# Designing an antibody against a HigA antidote protein

How can one binder suit both the oily and the charged parts of a surface? This site mixes phenylalanines and leucines with acids, bases and exposed backbone, and covering a polar group costs it its contact with water. The target is a HigA-family addiction module antidote protein from Alphaproteobacteria, possibly one domain of it, and the binder is an antibody Fv.

Target: MLKSPITTDDLLPNPHPGAGFREDLFEAGDISIEETAAATGLSVNALNGFLDGTHRVDADFDLRFGRYFGFSKGFFLRLQNAYDLEEVQRAAGAEIDRIQPRVEHAA

Starting design: VH: EVQLVESGGSVVQPGRALRLSCAASGITLSDYAMYWVRQAPGKGLEWLGYISGRGGDTYYADSVKGRFTISRDNSKNTLYLQMNSLRIEDTAVYYCAKDLKSGDDPYGLFDVWGQGTTVTVSS VL: QSVLTQPRSVSGSPGQSVTISCTGTSSQPWLIALVSWYQQHPGKAPKFMIYDVSNRPSGVPDRFSGSKSGNTASLIISGLQAEDEADYYCSSPGRHYTTVFGGGTQLTVL

Every structure and binding outcome here is computed, and none is measured. Residues are numbered sequentially along each chain, rather than by an antibody convention. Each design edits the running best, which at first is the starting design.

## The light-chain CDR3 and CDR1 loops

Light-chain Tyr97 lies against target Gly70, Phe71 and Ser72, with a backbone hydrogen bond to Gly70. True or false: Tyr97Leu would boost affinity for the target.

Prediction: False; affinity stays level. Leucine keeps the same contacts, suggesting that the aromatic ring is dispensable. The running best retains tyrosine.

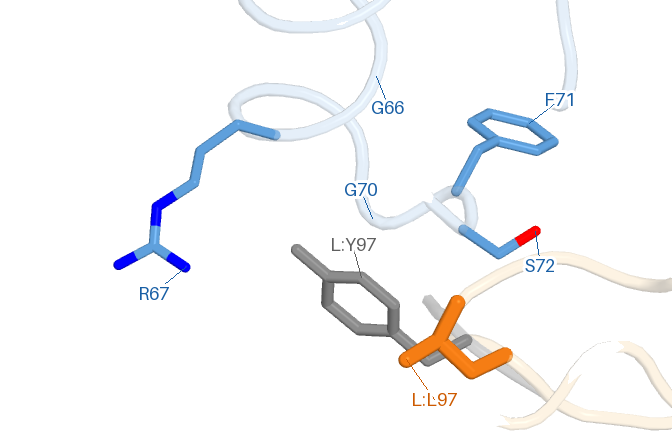
Light-chain Tyr97Leu beside target Gly70, Phe71 and Ser72, with the old side chain gray, the new one orange and target residues blue. In every panel, a dashed line is a polar contact in that particular model; the text follows the consensus of the predictions, so the two can differ.

Would light-chain Tyr97Asn, which puts a small amide in place of the ring beside target Gly70, Phe71 and Ser72, bind less well than the running best?

Prediction: No, about as well. Asparagine gives up Gly70 and Phe71 but hydrogen-bonds to the Ser72 backbone, which may compensate. The edit is not kept.

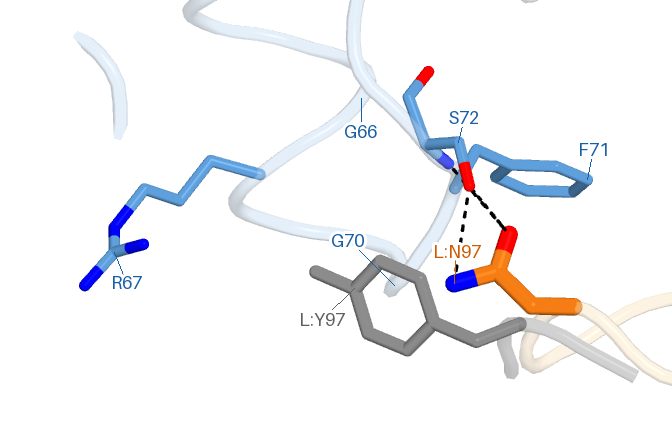
Light-chain Tyr97Asn beside target Gly70, Phe71 and Ser72.

Light-chain Gln28, in CDR1, touches and hydrogen-bonds to target Asp24. Could Gln28Lys weaken the interaction?

Prediction: Unlikely; it should stay similar. Lysine forms a salt bridge with Asp24, apparently an even trade for the hydrogen bond. Glutamine stays.

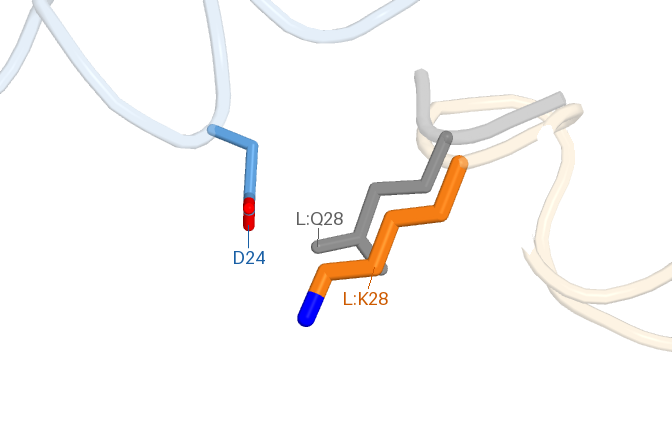
Light-chain Gln28Lys beside target Asp24.

Light-chain Arg95, in CDR3, touches target Phe71 and holds Asp24 through a salt bridge and a hydrogen bond to its backbone. True or false: Arg95Ala would raise affinity.

Prediction: True, affinity goes up. Alanine keeps only the Phe71 contact, while heavy-chain Asp105 gains contact with target Ser72 and a hydrogen bond to the Lys73 backbone. Removing a long side chain may let the loops settle more favorably, outweighing the lost salt bridge. This design becomes the running best.

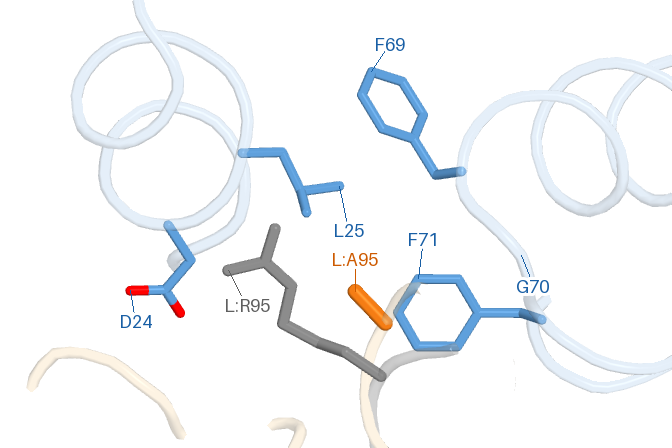
Light-chain Arg95Ala near target Asp24 and Phe71.

## Around target Ser72, Lys73 and Arg78

Heavy-chain Tyr107, in CDR3, now rests against target Ser72. Would the Tyr107Ser variant bind less well than the running best?

Prediction: Yes, less well. Serine only grazes Ser72, and heavy-chain Asp105 loses its hydrogen bond to the target Lys73 backbone. Serine may be too small and polar to support this loop, and the edit is dropped.

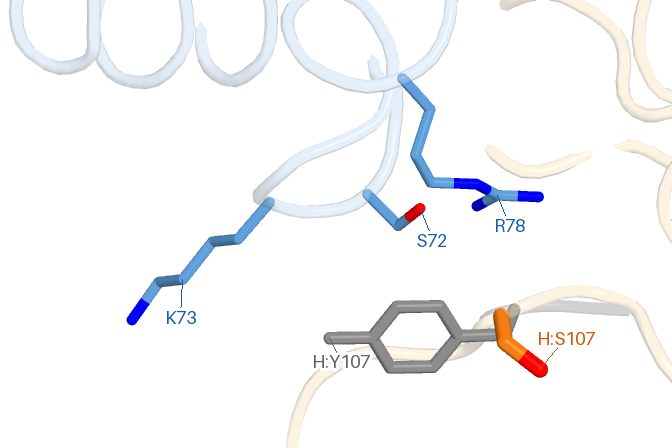
Heavy-chain Tyr107Ser near target Ser72, Lys73 and Arg78.

Light-chain Asp52, in CDR2, forms a salt bridge with target Arg78, while light-chain Tyr97 lies along target Gly70, Phe71 and Ser72. Could Asp52Tyr together with Tyr97Ser weaken the interaction?

Prediction: Yes, it likely weakens it greatly. The new tyrosine touches and hydrogen-bonds to Arg78 but offers no countercharge. The serine hydrogen-bonds to Gly70 and leaves Phe71 and Ser72. Since position 97 tolerates other edits, the lost salt bridge is a plausible cause, though the pair cannot be separated. Neither edit is kept.

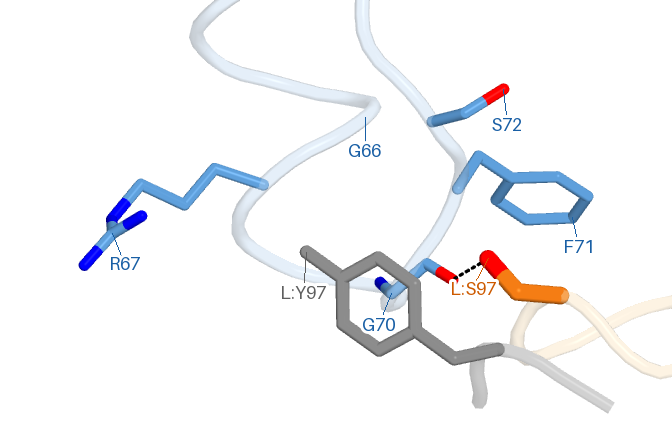
Light-chain Tyr97Ser beside target Gly70, Phe71 and Ser72.

Heavy-chain Asp105, in CDR3, touches target Ser72 and engages Lys73 through a salt bridge and a hydrogen bond to its backbone. True or false: Asp105Val would strengthen binding.

Prediction: False; affinity falls steeply. Valine touches both target residues but makes neither polar interaction, probably leaving the lysine poorly partnered. Aspartate stays.

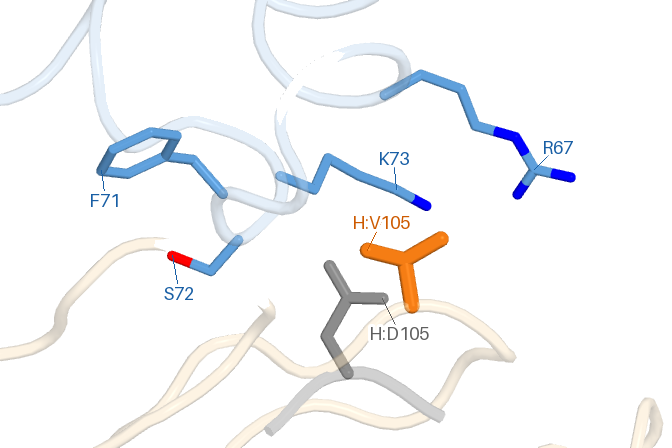
Heavy-chain Asp105Val beside target Ser72 and Lys73.

## The nonpolar patch and its borders

Light-chain Leu34, in CDR1, sits against target Phe75 and Arg78. Would Leu34Phe bind less well than the running best?

Prediction: No, it would bind better. Phenylalanine keeps both contacts and also reaches target Leu79. The broader ring probably covers more of this helix's oily face. The edit joins light-chain Arg95Ala in the running best.

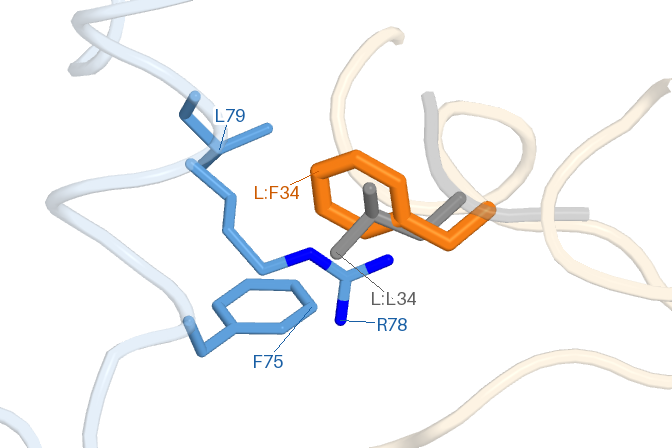
Light-chain Leu34Phe against target Phe75, Arg78 and Leu79.

Light-chain Trp30, in CDR1, nestles among target Phe21, Phe71, Phe75 and Asp24, hydrogen-bonding to the aspartate. Heavy-chain Pro106 just brushes target Ser72. Could light-chain Trp30Leu with heavy-chain Pro106Ala loosen the complex?

Prediction: Yes, it likely loosens it severely. Leucine leaves the aromatic cluster for target Pro15, Pro17 and Leu79, while alanine still skims Ser72. Losing tryptophan's broad ring and hydrogen bond seems the likelier cause, although removing proline could also relax the heavy-chain loop. Both edits are dropped.

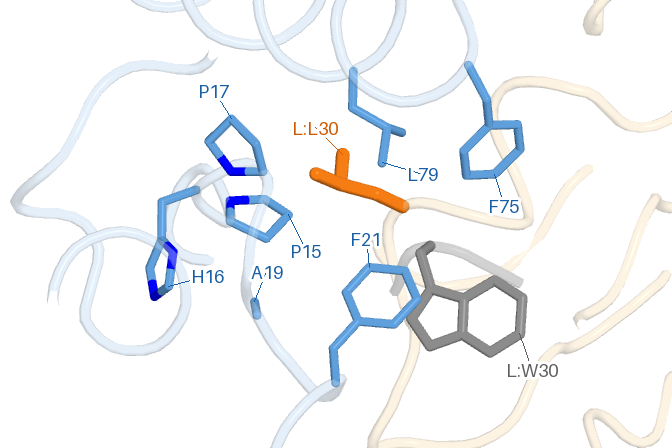
Light-chain Trp30Leu near target Pro15, Pro17, Phe21, Phe75 and Leu79.

## Where the CDR3 loops meet the target

Heavy-chain Tyr107 contacts target Ser72, and light-chain Ala95 contacts target Phe71. True or false: heavy-chain Tyr107Met with light-chain Ala95Gly would boost affinity.

Prediction: False; affinity goes down. Methionine makes only glancing contact with target Ser72 and Arg78, as does glycine with Phe69, Gly70 and Phe71. Either looser fit could be responsible, and neither edit is kept.

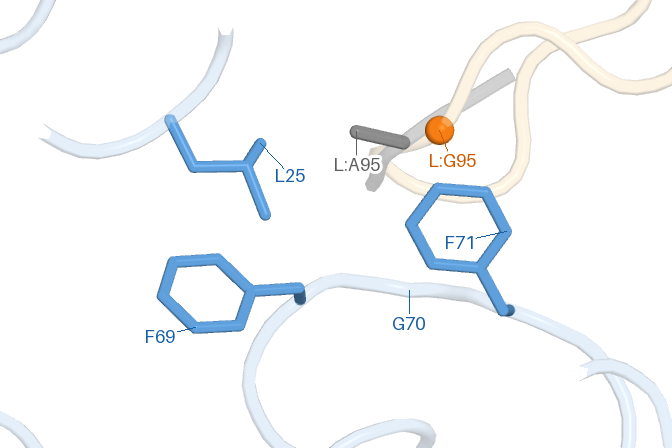
Light-chain Ala95Gly near target Phe69, Gly70 and Phe71.

Heavy-chain Asp105 touches target Ser72 and has its salt bridge and hydrogen bond to Lys73. Light-chain Tyr97 meets target Gly70 and Phe71. Would heavy-chain Asp105Ile with light-chain Tyr97Leu bind less well than the running best?

Prediction: Yes, much less well. Isoleucine touches Ser72 and Lys73 without polar bonds, while leucine keeps tyrosine's contacts and adds Ser72. Tyr97Leu alone is neutral in the starting design, so the missing aspartate is the likely cause, echoing Asp105Val. The pair is discarded.

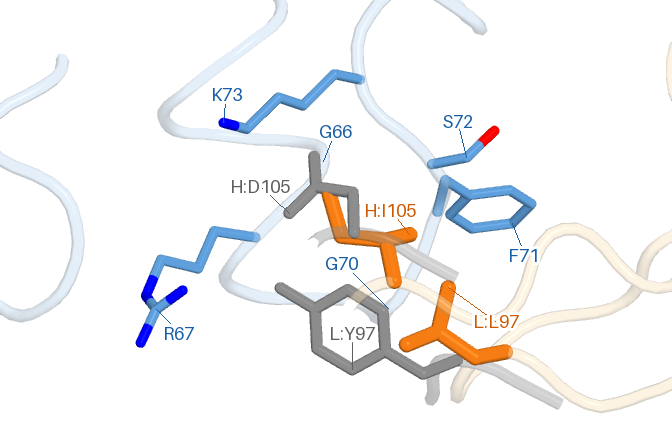
Heavy-chain Asp105Ile and light-chain Tyr97Leu near target Gly70, Phe71, Ser72 and Lys73.

## The heavy-chain CDR2 and CDR3 loops

Heavy-chain Asp57, in CDR2, has no consistent contact with the target. Could the charge reversal Asp57Lys weaken the interaction?

Prediction: Unlikely; it should stay similar. Lysine comes near the like charge of target Arg67, but water may screen the repulsion at this edge of the site. Aspartate remains.

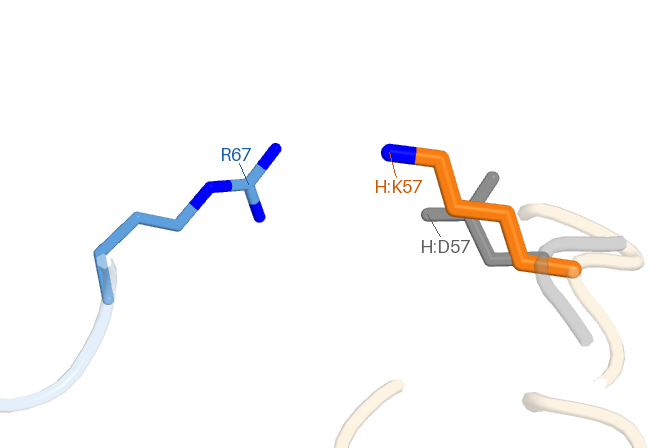
Heavy-chain Asp57Lys near target Arg67.

Heavy-chain Asp105 contacts target Ser72 and pairs with both the charge and the backbone of Lys73. True or false: Asp105Asn, similar in shape but neutral, would raise affinity.

Prediction: False; affinity drops. Asparagine still touches Lys73 and hydrogen-bonds to its backbone, but loses the salt bridge and the Ser72 contact. The decline is milder than with valine, suggesting that hydrogen bonding and charge both contribute. Aspartate stays.

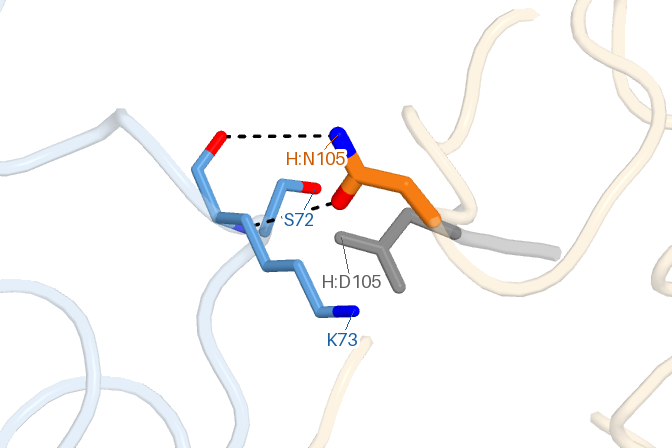
Heavy-chain Asp105Asn beside target Ser72 and Lys73.

Heavy-chain Tyr107 still leans on target Ser72. Would Tyr107Val bind less well than the running best?

Prediction: No, about as well. Valine scarcely reaches Ser72, and light-chain Trp30 gains contact with target Leu79. Serine also makes little contact here yet fares worse, so direct contacts do not explain the difference; valine's branched, nonpolar shape may support the loop better. Tyrosine is retained.

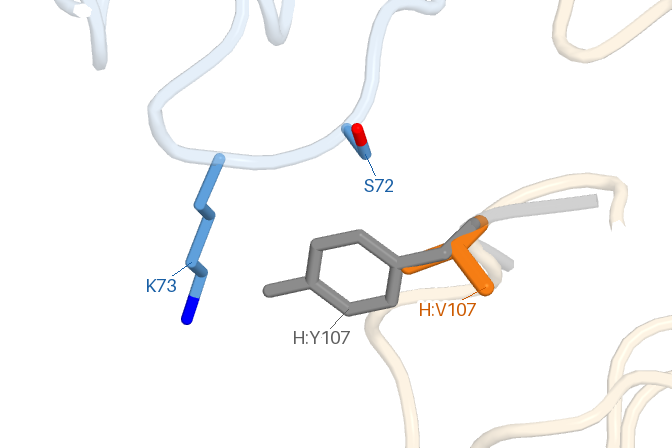
Heavy-chain Tyr107Val near target Ser72 and Lys73.

## Along the target's loops

Light-chain Pro29, in CDR1, touches target Pro15 and Ala19. Light-chain His96, in CDR3, makes backbone-to-backbone hydrogen bonds with target Phe69 and Gly70. Could Pro29Ile with His96Gly weaken the interaction?

Prediction: Unlikely; it should strengthen it. Isoleucine keeps the Pro15 contact, and glycine preserves the backbone bonds. Light-chain Ser27 now touches target Glu23 and hydrogen-bonds to Asp24, which light-chain Gln28 releases. Greater backbone freedom may help the loops fit, but neither edit can be credited alone. Both enter the running best.

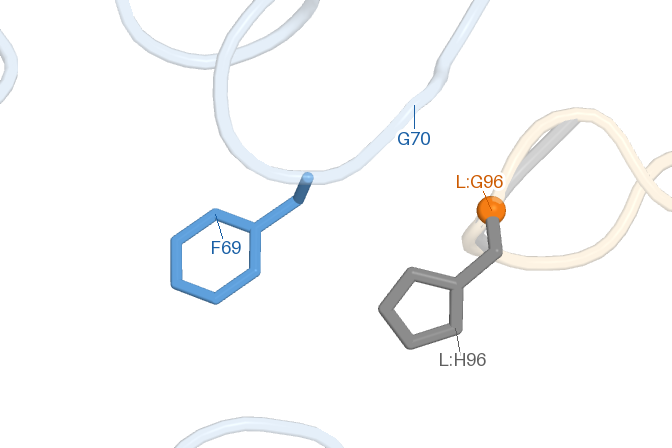
Light-chain His96Gly beside target Phe69 and Gly70.

Light-chain Gly96 now supplies those backbone bonds to target Phe69 and Gly70. True or false: Gly96Glu would boost affinity.

Prediction: False; affinity goes down. The bonds persist, so the contacts do not explain the loss. Glutamate may restrict the loop or bring in a charge that lacks a partner. Glycine stays.

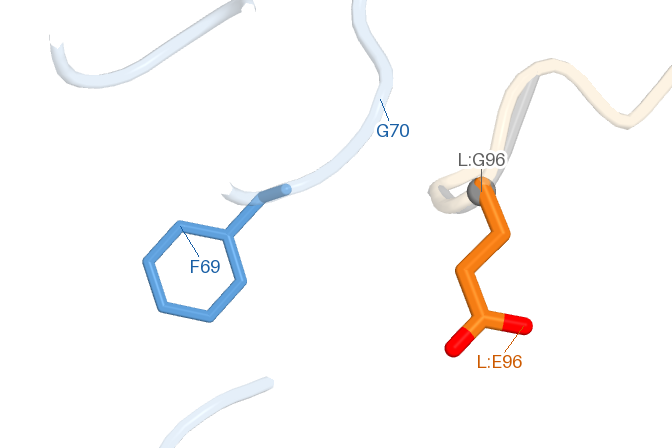
Light-chain Gly96Glu beside target Phe69 and Gly70.

Heavy-chain Gly103, in CDR3, makes no lasting target contact. Would Gly103Asp bind less well than the running best?

Prediction: No, about as well. Aspartate only brushes target Lys73 and forms no salt bridge, probably too loose an encounter to matter. The edit is not kept.

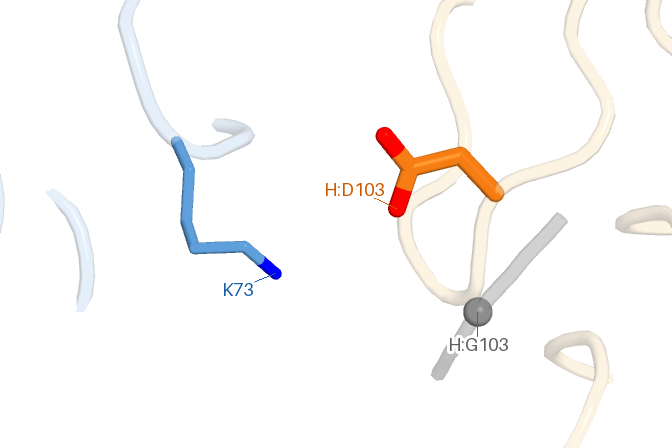
Heavy-chain Gly103Asp near target Lys73.

Light-chain Ala95 rests its methyl group against target Phe71. Could Ala95Ser, which adds a hydroxyl, weaken the interaction?

Prediction: Yes, it likely weakens it. Serine still touches Phe71 but gains no hydrogen bond to the target, and heavy-chain Pro106 loses its backbone bond to target Ser72. A hydroxyl may be poorly suited to these oily surroundings. Alanine stays.

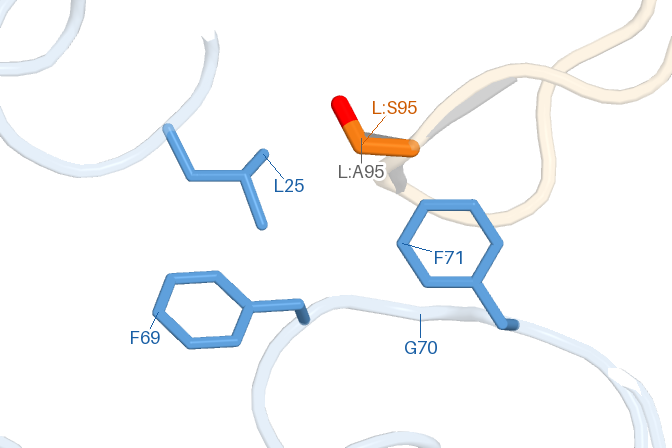
Light-chain Ala95Ser near target Leu25, Phe69 and Phe71.

## What this target wants

The best design overall carries light-chain Pro29Ile, Leu34Phe, Arg95Ala and His96Gly, with the heavy chain unchanged. It is predicted to bind far better than the start, and its modelled interface is confident.

Final design: VH: EVQLVESGGSVVQPGRALRLSCAASGITLSDYAMYWVRQAPGKGLEWLGYISGRGGDTYYADSVKGRFTISRDNSKNTLYLQMNSLRIEDTAVYYCAKDLKSGDDPYGLFDVWGQGTTVTVSS VL: QSVLTQPRSVSGSPGQSVTISCTGTSSQIWLIAFVSWYQQHPGKAPKFMIYDVSNRPSGVPDRFSGSKSGNTASLIISGLQAEDEADYYCSSPGAGYTTVFGGGTQLTVL

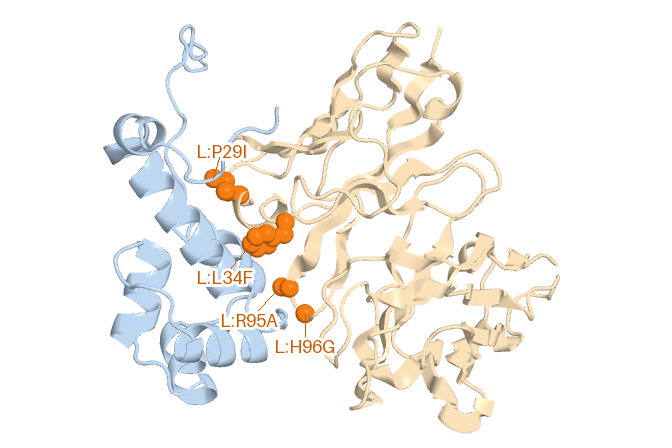
The whole final complex, with the target pale blue, the binder pale orange and side chains that differ from the start as orange spheres.

The predictions favor large aromatic side chains on the nonpolar patch: light-chain Phe34 across target Phe75, Arg78 and Leu79, and probably light-chain Trp30 among target Phe21, Phe71 and Phe75. They also favor acids facing the target's bases. Heavy-chain Asp105 with Lys73 is the clearest case, while the evidence for light-chain Asp52 with Arg78 comes from a paired edit.

Beside target Phe69 to Phe71, the predictions favor small residues: light-chain Ala95 against the Phe71 ring and Gly96 bonding through its backbone. Light-chain Ile29, against target Pro15, is supported only in combination with Gly96. Light-chain position 97 accepts tyrosine, leucine or asparagine, and heavy-chain position 107 accepts tyrosine or valine.

The predictions argue against neutral or oily replacements for heavy-chain Asp105, serine at heavy-chain 107, arginine or serine at light-chain 95, and glutamate at light-chain 96. New charges at light-chain 28 or heavy-chain 57 and 103 bring no expected gain.